Substitutions in a minibinder against 5-formyltetrahydrofolate cyclo-ligase

The binder covers a surface of 5-formyltetrahydrofolate cyclo-ligase from Bacteroidota where loops bearing aromatic and other nonpolar side chains lie among helices rich in charged residues. It is a 66-residue minibinder that meets this surface with two helices, chiefly the second.

Target sequence: MISIDEQKKKLRKEIRNLKKQQTQEQKETASASIIESIEKHSFFKNAETVMVYWSMADEVITHEAIQKWHMEKRIILPCVKGDILELREYTGIDSMKEGDFFKILEPQGPLFTELNELDLIIVPGVAFDINNNRMGRGKAYYDGLLKTTNAFKLGICFDFQLLENIPADSHDIPMDGIISDRRATIIP

Starting binder sequence: QFYKFNLGNPTPAEERLYDMYLSMQELRAQLAAAKARGDDDDLEYEIEDVLSYAEGDYYALMKAVF

All structures and binding outcomes here are computational estimates, and none has been measured. Each variant is made from, and compared with, the working design: the best so far, initially the starting binder.

One variant changes binder tyrosine 45 to aspartate and valine 65 to serine. Both sit in the second helix, where Tyr45 rests against target Arg16 and Val65 has no steady partner. Should binding be worse?

Prediction: No, about the same, so the working design stays. Asp45 forms a salt bridge with target Arg16, perhaps offsetting the lost ring contact, and binder Leu61 now meets target Ile93.

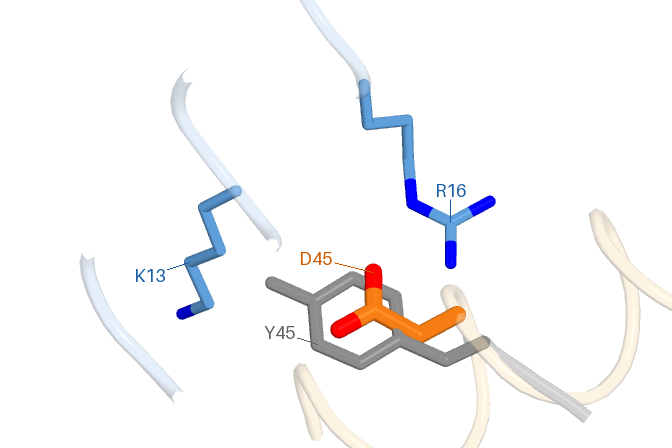
Tyrosine 45 to aspartate, with the old side chain gray, the new one orange, and target Lys13 and Arg16 blue. Dashes in these pictures mark polar contacts in a single prediction; the text goes by what most predictions agree on, which may be fewer bonds.

Binder Ser52, in the second helix, lies against target Met56 and hydrogen-bonds with target Ala57 and Asp58. Is binding diminished by changing serine 52 to valine, together with tyrosine 45 to glutamate?

Prediction: Yes, it is diminished. The variant cannot be placed reliably on the target. Valine lacks serine's hydrogen-bonding hydroxyl, a plausible cause, though neither substitution is tested alone.

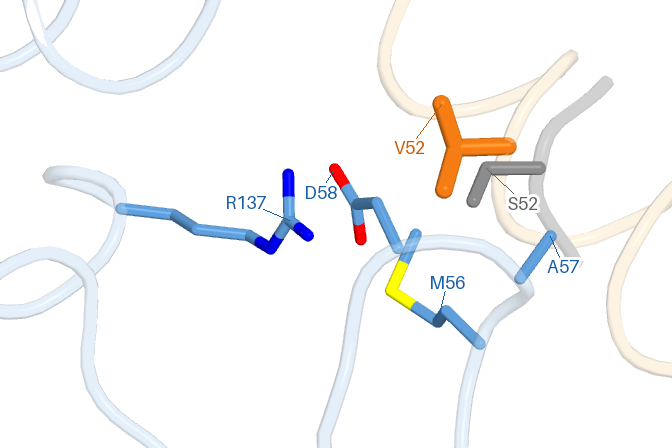
Serine 52 to valine, beside target Met56, Ala57, Asp58 and Arg137.

Binder Arg16, in the first helix, only grazes target Met96, Lys97, Glu98 and Leu105. What is the expected effect of changing arginine 16 to isoleucine and the hydrogen-bonding serine 52 to tyrosine?

Prediction: Binding is expected to weaken. No dependable bound structure emerges. Tyrosine may be too large for serine's place against the loop, although the isoleucine could also contribute.

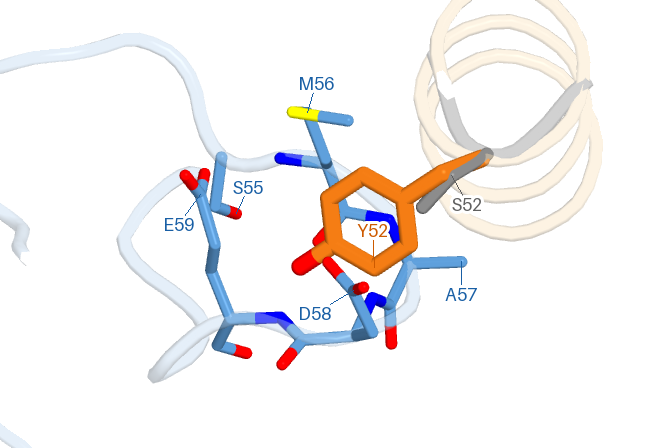
Serine 52 to tyrosine, overlaid on the earlier design's pose near target Met56, Ala57 and Asp58.

Binder Gly56, in the second helix, makes faint contact with target Ser55, Met56, Ala57 and His63. Should changing glycine 56 to tyrosine make binding worse?

Prediction: Yes, worse than the working design. The binder's placement becomes uncertain. Glycine probably lets the helix approach the target closely, leaving little room for a ring.

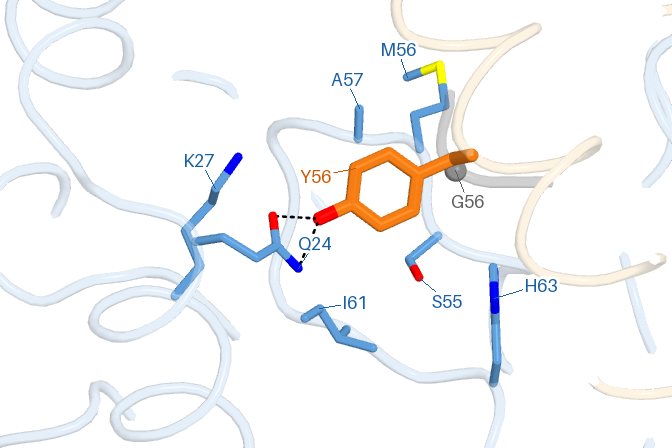
Glycine 56 to tyrosine, among target Ser55, Met56, Ala57, Ile61 and His63.

In the second helix, binder Asp49 forms salt bridges with target Arg16 and Arg137 and, like Ser52, touches target Met56. Is binding diminished by changing aspartate 49 to histidine and serine 52 to arginine?

Prediction: Yes, it is diminished. The modelled complex is unreliable. Removing a negative charge and adding a bulky positive one near the target's arginines could both hurt, but their effects cannot be separated.

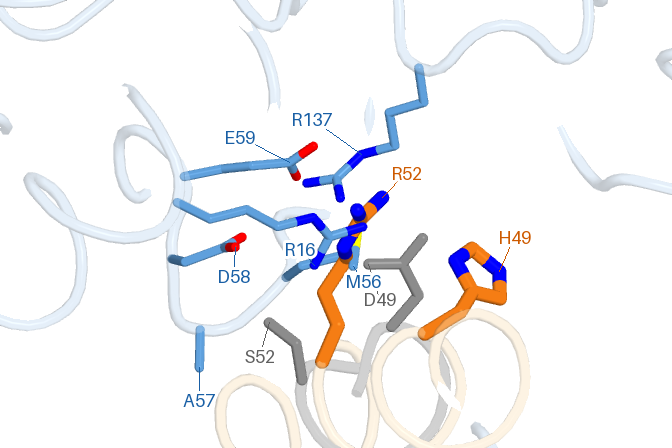
Serine 52 to arginine and aspartate 49 to histidine, overlaid on the earlier design's pose near target Arg16, Met56, Asp58 and Arg137.

Binder Asp57, in the second helix, hydrogen-bonds to target Trp54 and the backbone of target Leu105, and lies against Ile104 and Leu105. What is expected from changing aspartate 57 to proline, along with tyrosine 45 to glutamine?

Prediction: Weaker binding is expected. No clear binding arrangement results. Proline cannot make aspartate's hydrogen bonds and tends to distort helices, so it is the likelier cause, though it is not isolated.

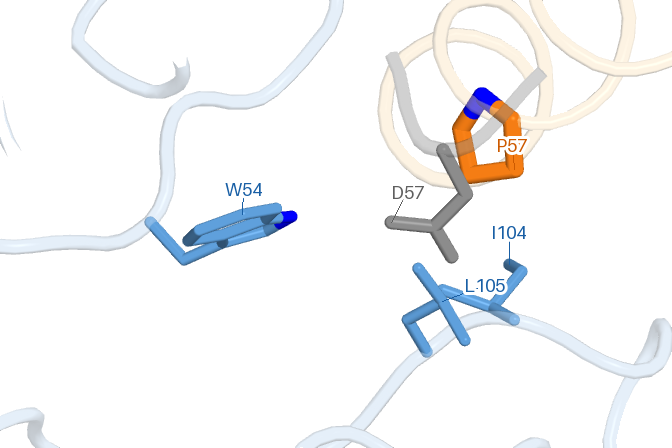
Aspartate 57 to proline, beside target Trp54, Ile104 and Leu105.

Further along that helix, binder Tyr59 rests on target Gln24, Glu28 and Ile61 and hydrogen-bonds to Glu28. Should changing tyrosine 59 to histidine make binding worse?

Prediction: Yes, it should be worse. The new contacts are uncertain, but the shorter histidine probably cannot both cover this patch and reach target Glu28.

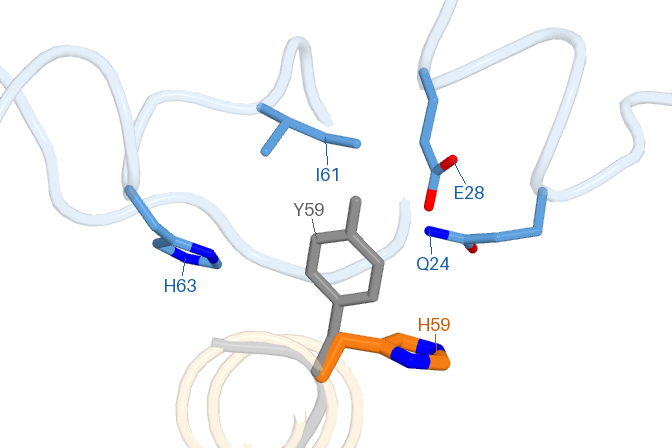
Tyrosine 59 to histidine, with target Gln24, Glu28, Ile61 and His63.

Is binding diminished by changing only binder arginine 16 to glutamine, where the arginine skims the target strand carrying Met96, Lys97 and Glu98?

Prediction: No, it is enhanced, and this variant becomes the working design. Gln16 lies against target Glu98 and hydrogen-bonds to it, while binder Lys63 gains a salt bridge with target Glu64. A shorter, neutral side chain may settle more easily beside a strand bearing both charges.

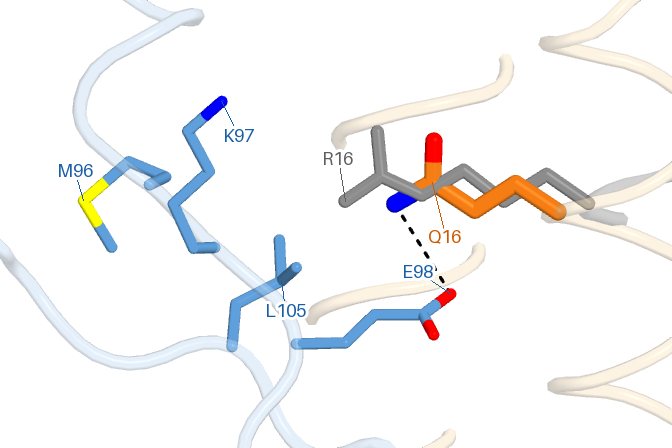
Arginine 16 to glutamine, with target Met96, Lys97, Glu98 and Leu105.

What is the expected effect of changing binder glycine 56 to isoleucine, at the point where the helix brushes the target loop around Met56?

Prediction: Binding is expected to fall sharply. The binder finds no convincing position. As with tyrosine here, bulk probably holds the helix away from the loop.

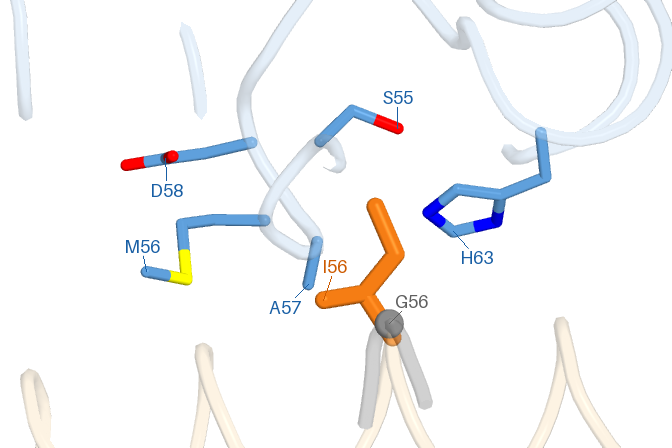
Glycine 56 to isoleucine, near target Ser55, Met56, Ala57, Asp58 and His63.

The neighboring binder residue, Glu55, has only slight contact with target Ala57. Should changing glutamate 55 to isoleucine make binding worse?

Prediction: Yes, far worse. There is no trustworthy model of the complex, and glutamate's sparse contact does not explain so large a loss.

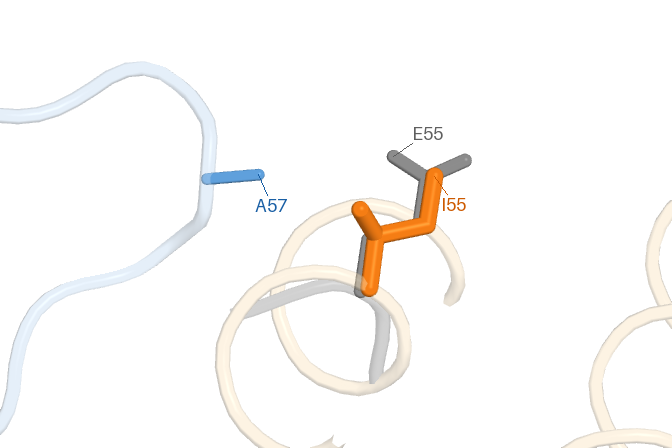
Glutamate 55 to isoleucine, beside target Ala57.

Binder Ala60, in the second helix, nestles against target Trp54 and His63, while Asp49 pairs with the target's arginines. Is binding diminished by changing aspartate 49 to glutamate and alanine 60 to tryptophan?

Prediction: Yes, greatly. The bound arrangement is unresolved. Tryptophan probably overfills alanine's space, and glutamate keeps the charge but may misplace it, so either could be responsible.

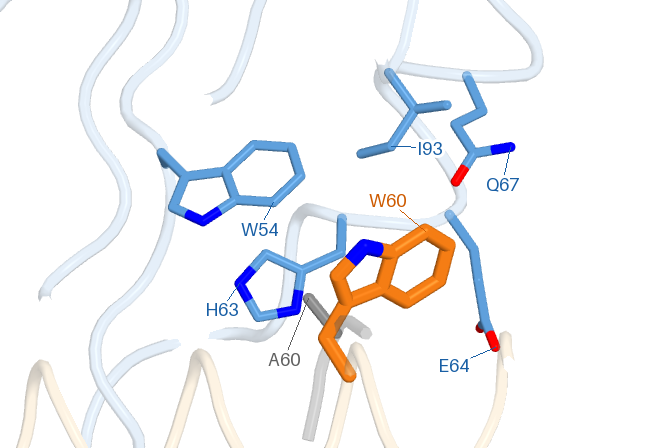
Alanine 60 to tryptophan, among target Trp54, His63, Glu64, Gln67 and Ile93.

Binder Tyr53, midway along the second helix, leans on target Met56 and Ile104. What is the expected effect of changing tyrosine 53 to arginine?

Prediction: Much stronger binding is expected, and Arg53 joins Gln16 in the working design. Arginine touches the same target residues, and the salt bridge from binder Lys63 to target Glu64 is lost, so the contacts do not explain the gain. Its long, flexible chain may simply fit better than a rigid ring.

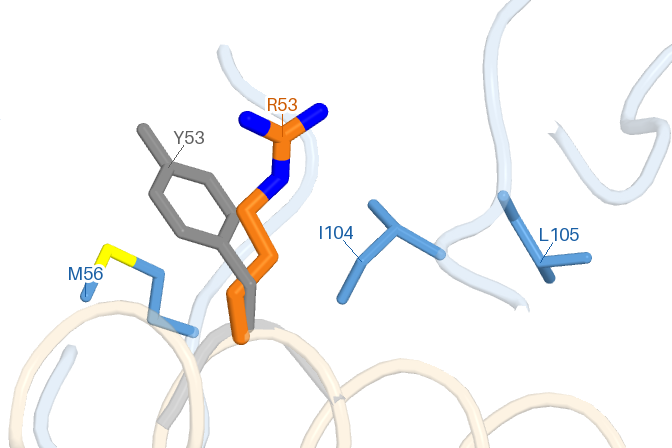
Tyrosine 53 to arginine, with target Met56, Ile104 and Leu105.

Should binding be worse after changing binder arginine 53 to glycine, at the position that now spans target Met56 and Ile104?

Prediction: Yes, far worse, so Arg53 stays. Gly53 scarcely reaches target Met56 and loses Ile104, and a new salt bridge between binder Glu46 and target Lys139 does not compensate. The position seems to need a substantial side chain, and glycine may also loosen the helix.

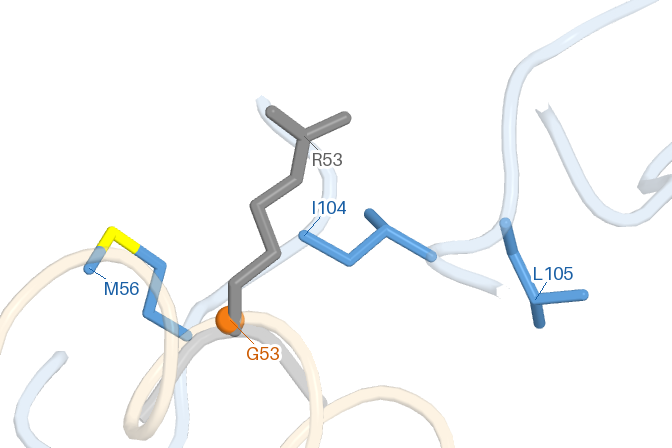
Arginine 53 to glycine, with target Met56, Ile104 and Leu105.

Binder Asp49 still pairs with target Arg16 and Arg137, despite the like charge of target Asp58 nearby. Binder Lys63, late in the second helix, grazes target Glu28 and Glu64. Is binding diminished by changing aspartate 49 to proline and lysine 63 to methionine?

Prediction: Yes, severely. Pro49 only brushes target Met56, as Met63 does target Glu64. Binder Tyr45 loses contact with target Arg16, although binder Asp41 gains a salt bridge with target Lys9. Losing the arginine pairings and straining the helix with proline are likely causes, but methionine's share is unknown.

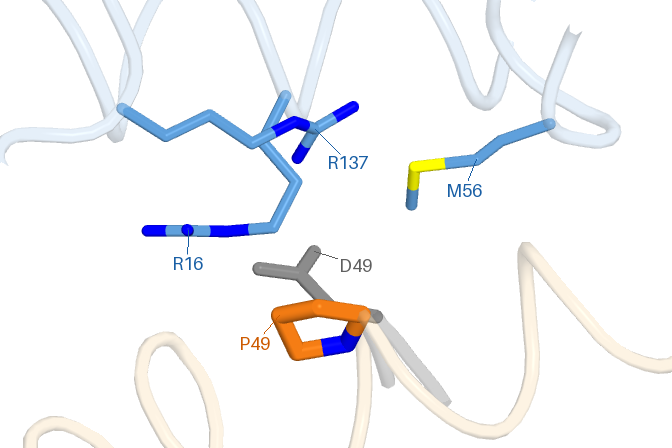
Aspartate 49 to proline, beside target Arg16, Met56 and Arg137.

Binder Met20, in the first helix, lightly touches target Glu98 and Lys103, and Ala64, in the second, rests on target Ile93. What is expected from changing methionine 20 to isoleucine and alanine 64 to leucine?

Prediction: Binding is expected to improve, and both substitutions enter the working design. Ile20 meets target Leu105, and Leu64 lies against target His63, Glu64 and Gln67. Binder Gln16 and Ser23 gain hydrogen bonds to the backbones of target Met96 and Phe102, respectively, and binder Asp19 replaces Ser23 against target Lys103. Closer packing along both helices may account for the gain, which belongs to the pair.

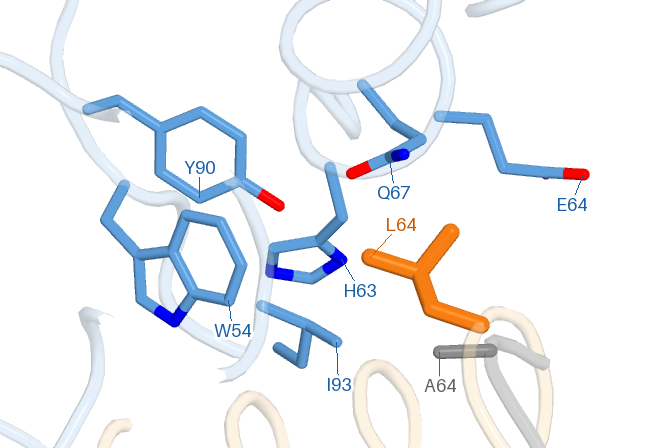
Alanine 64 to leucine, among target His63, Glu64, Gln67 and Ile93.

Binder Asp41, early in the second helix, just reaches target Lys13, while Lys63 now rests against target Glu64. Should changing aspartate 41 to glutamate and lysine 63 to asparagine make binding worse?

Prediction: No, about the same, and neither is carried forward. Glu41 forms a salt bridge with target Lys13, while Asn63 keeps only a faint contact with target Glu64. The effects may cancel, or both may be small.

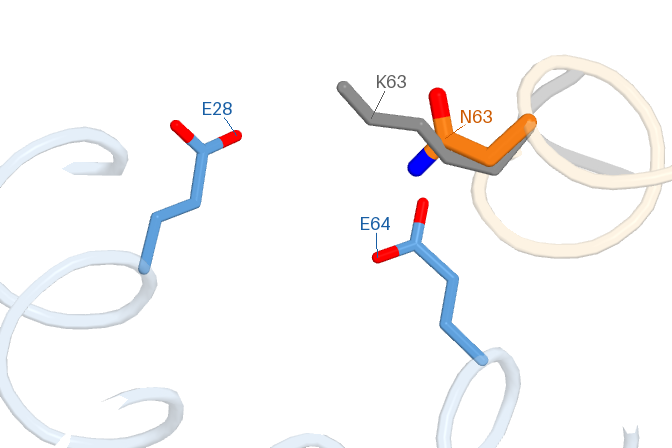
Lysine 63 to asparagine, with target Glu28 and Glu64.

Binder Asp57 retains its hydrogen bonds to the target's Trp54 and Leu105 backbone. Is binding diminished by changing aspartate 57 to phenylalanine?

Prediction: Yes, greatly. The binder has no well-defined position on the target. Although the neighbors are largely nonpolar, this site probably needs a compact hydrogen-bond acceptor, which neither phenylalanine nor proline provides.

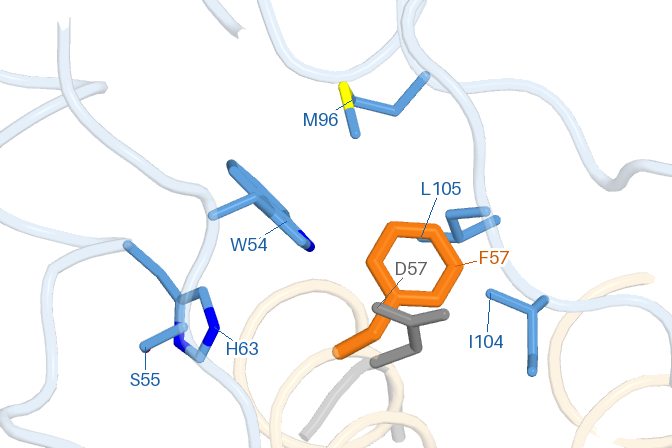
Aspartate 57 to phenylalanine, overlaid on the earlier design's pose near target Trp54, Ile104 and Leu105.

The best design overall combines arginine 16 to glutamine, methionine 20 to isoleucine, tyrosine 53 to arginine and alanine 64 to leucine. It is predicted to bind far better than the start, with a confidently modelled interface.

Its sequence: QFYKFNLGNPTPAEEQLYDIYLSMQELRAQLAAAKARGDDDDLEYEIEDVLSRAEGDYYALMKLVF

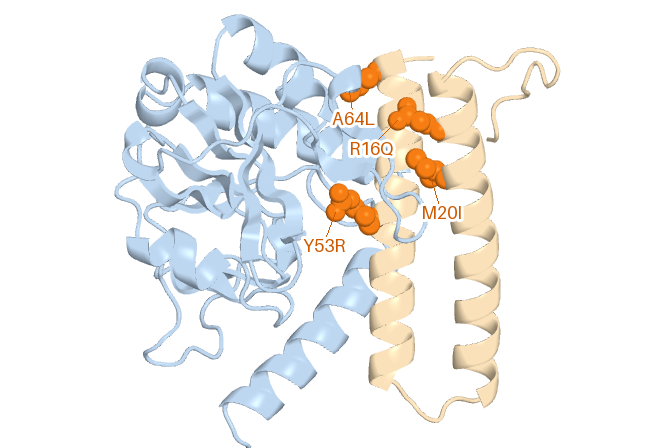
The whole final complex, with the target pale blue, the binder pale orange and the side chains that differ from the start as orange spheres.

The predictions favor a binder whose second helix carries the interface through well-placed polar groups. Acidic Glu48 and Asp49 face the target's basic patch of Arg16, Lys20 and Arg137. Small Ser52 hydrogen-bonds to the target loop at Ala57 and Asp58, and binder Asp57 accepts hydrogen bonds from target Trp54 and Leu105. Arginine is preferred at binder position 53, across target Met56 and Ile104, and tyrosine at position 59, reaching target Glu28.

Around this core, they favor a neutral glutamine at binder position 16 and, tested only together, the branched nonpolar Ile20 and Leu64. Added salt bridges from positions 41 and 45 bring no net predicted gain in the pairs tried. The predictions argue against bulk at Gly56, isoleucine in place of Glu55, glycine at 53, histidine at 59 and a nonpolar ring at 57. Less certainly, because the evidence comes from paired substitutions, they also argue against replacing Asp49, enlarging Ser52 or Ala60, and putting proline in the second helix.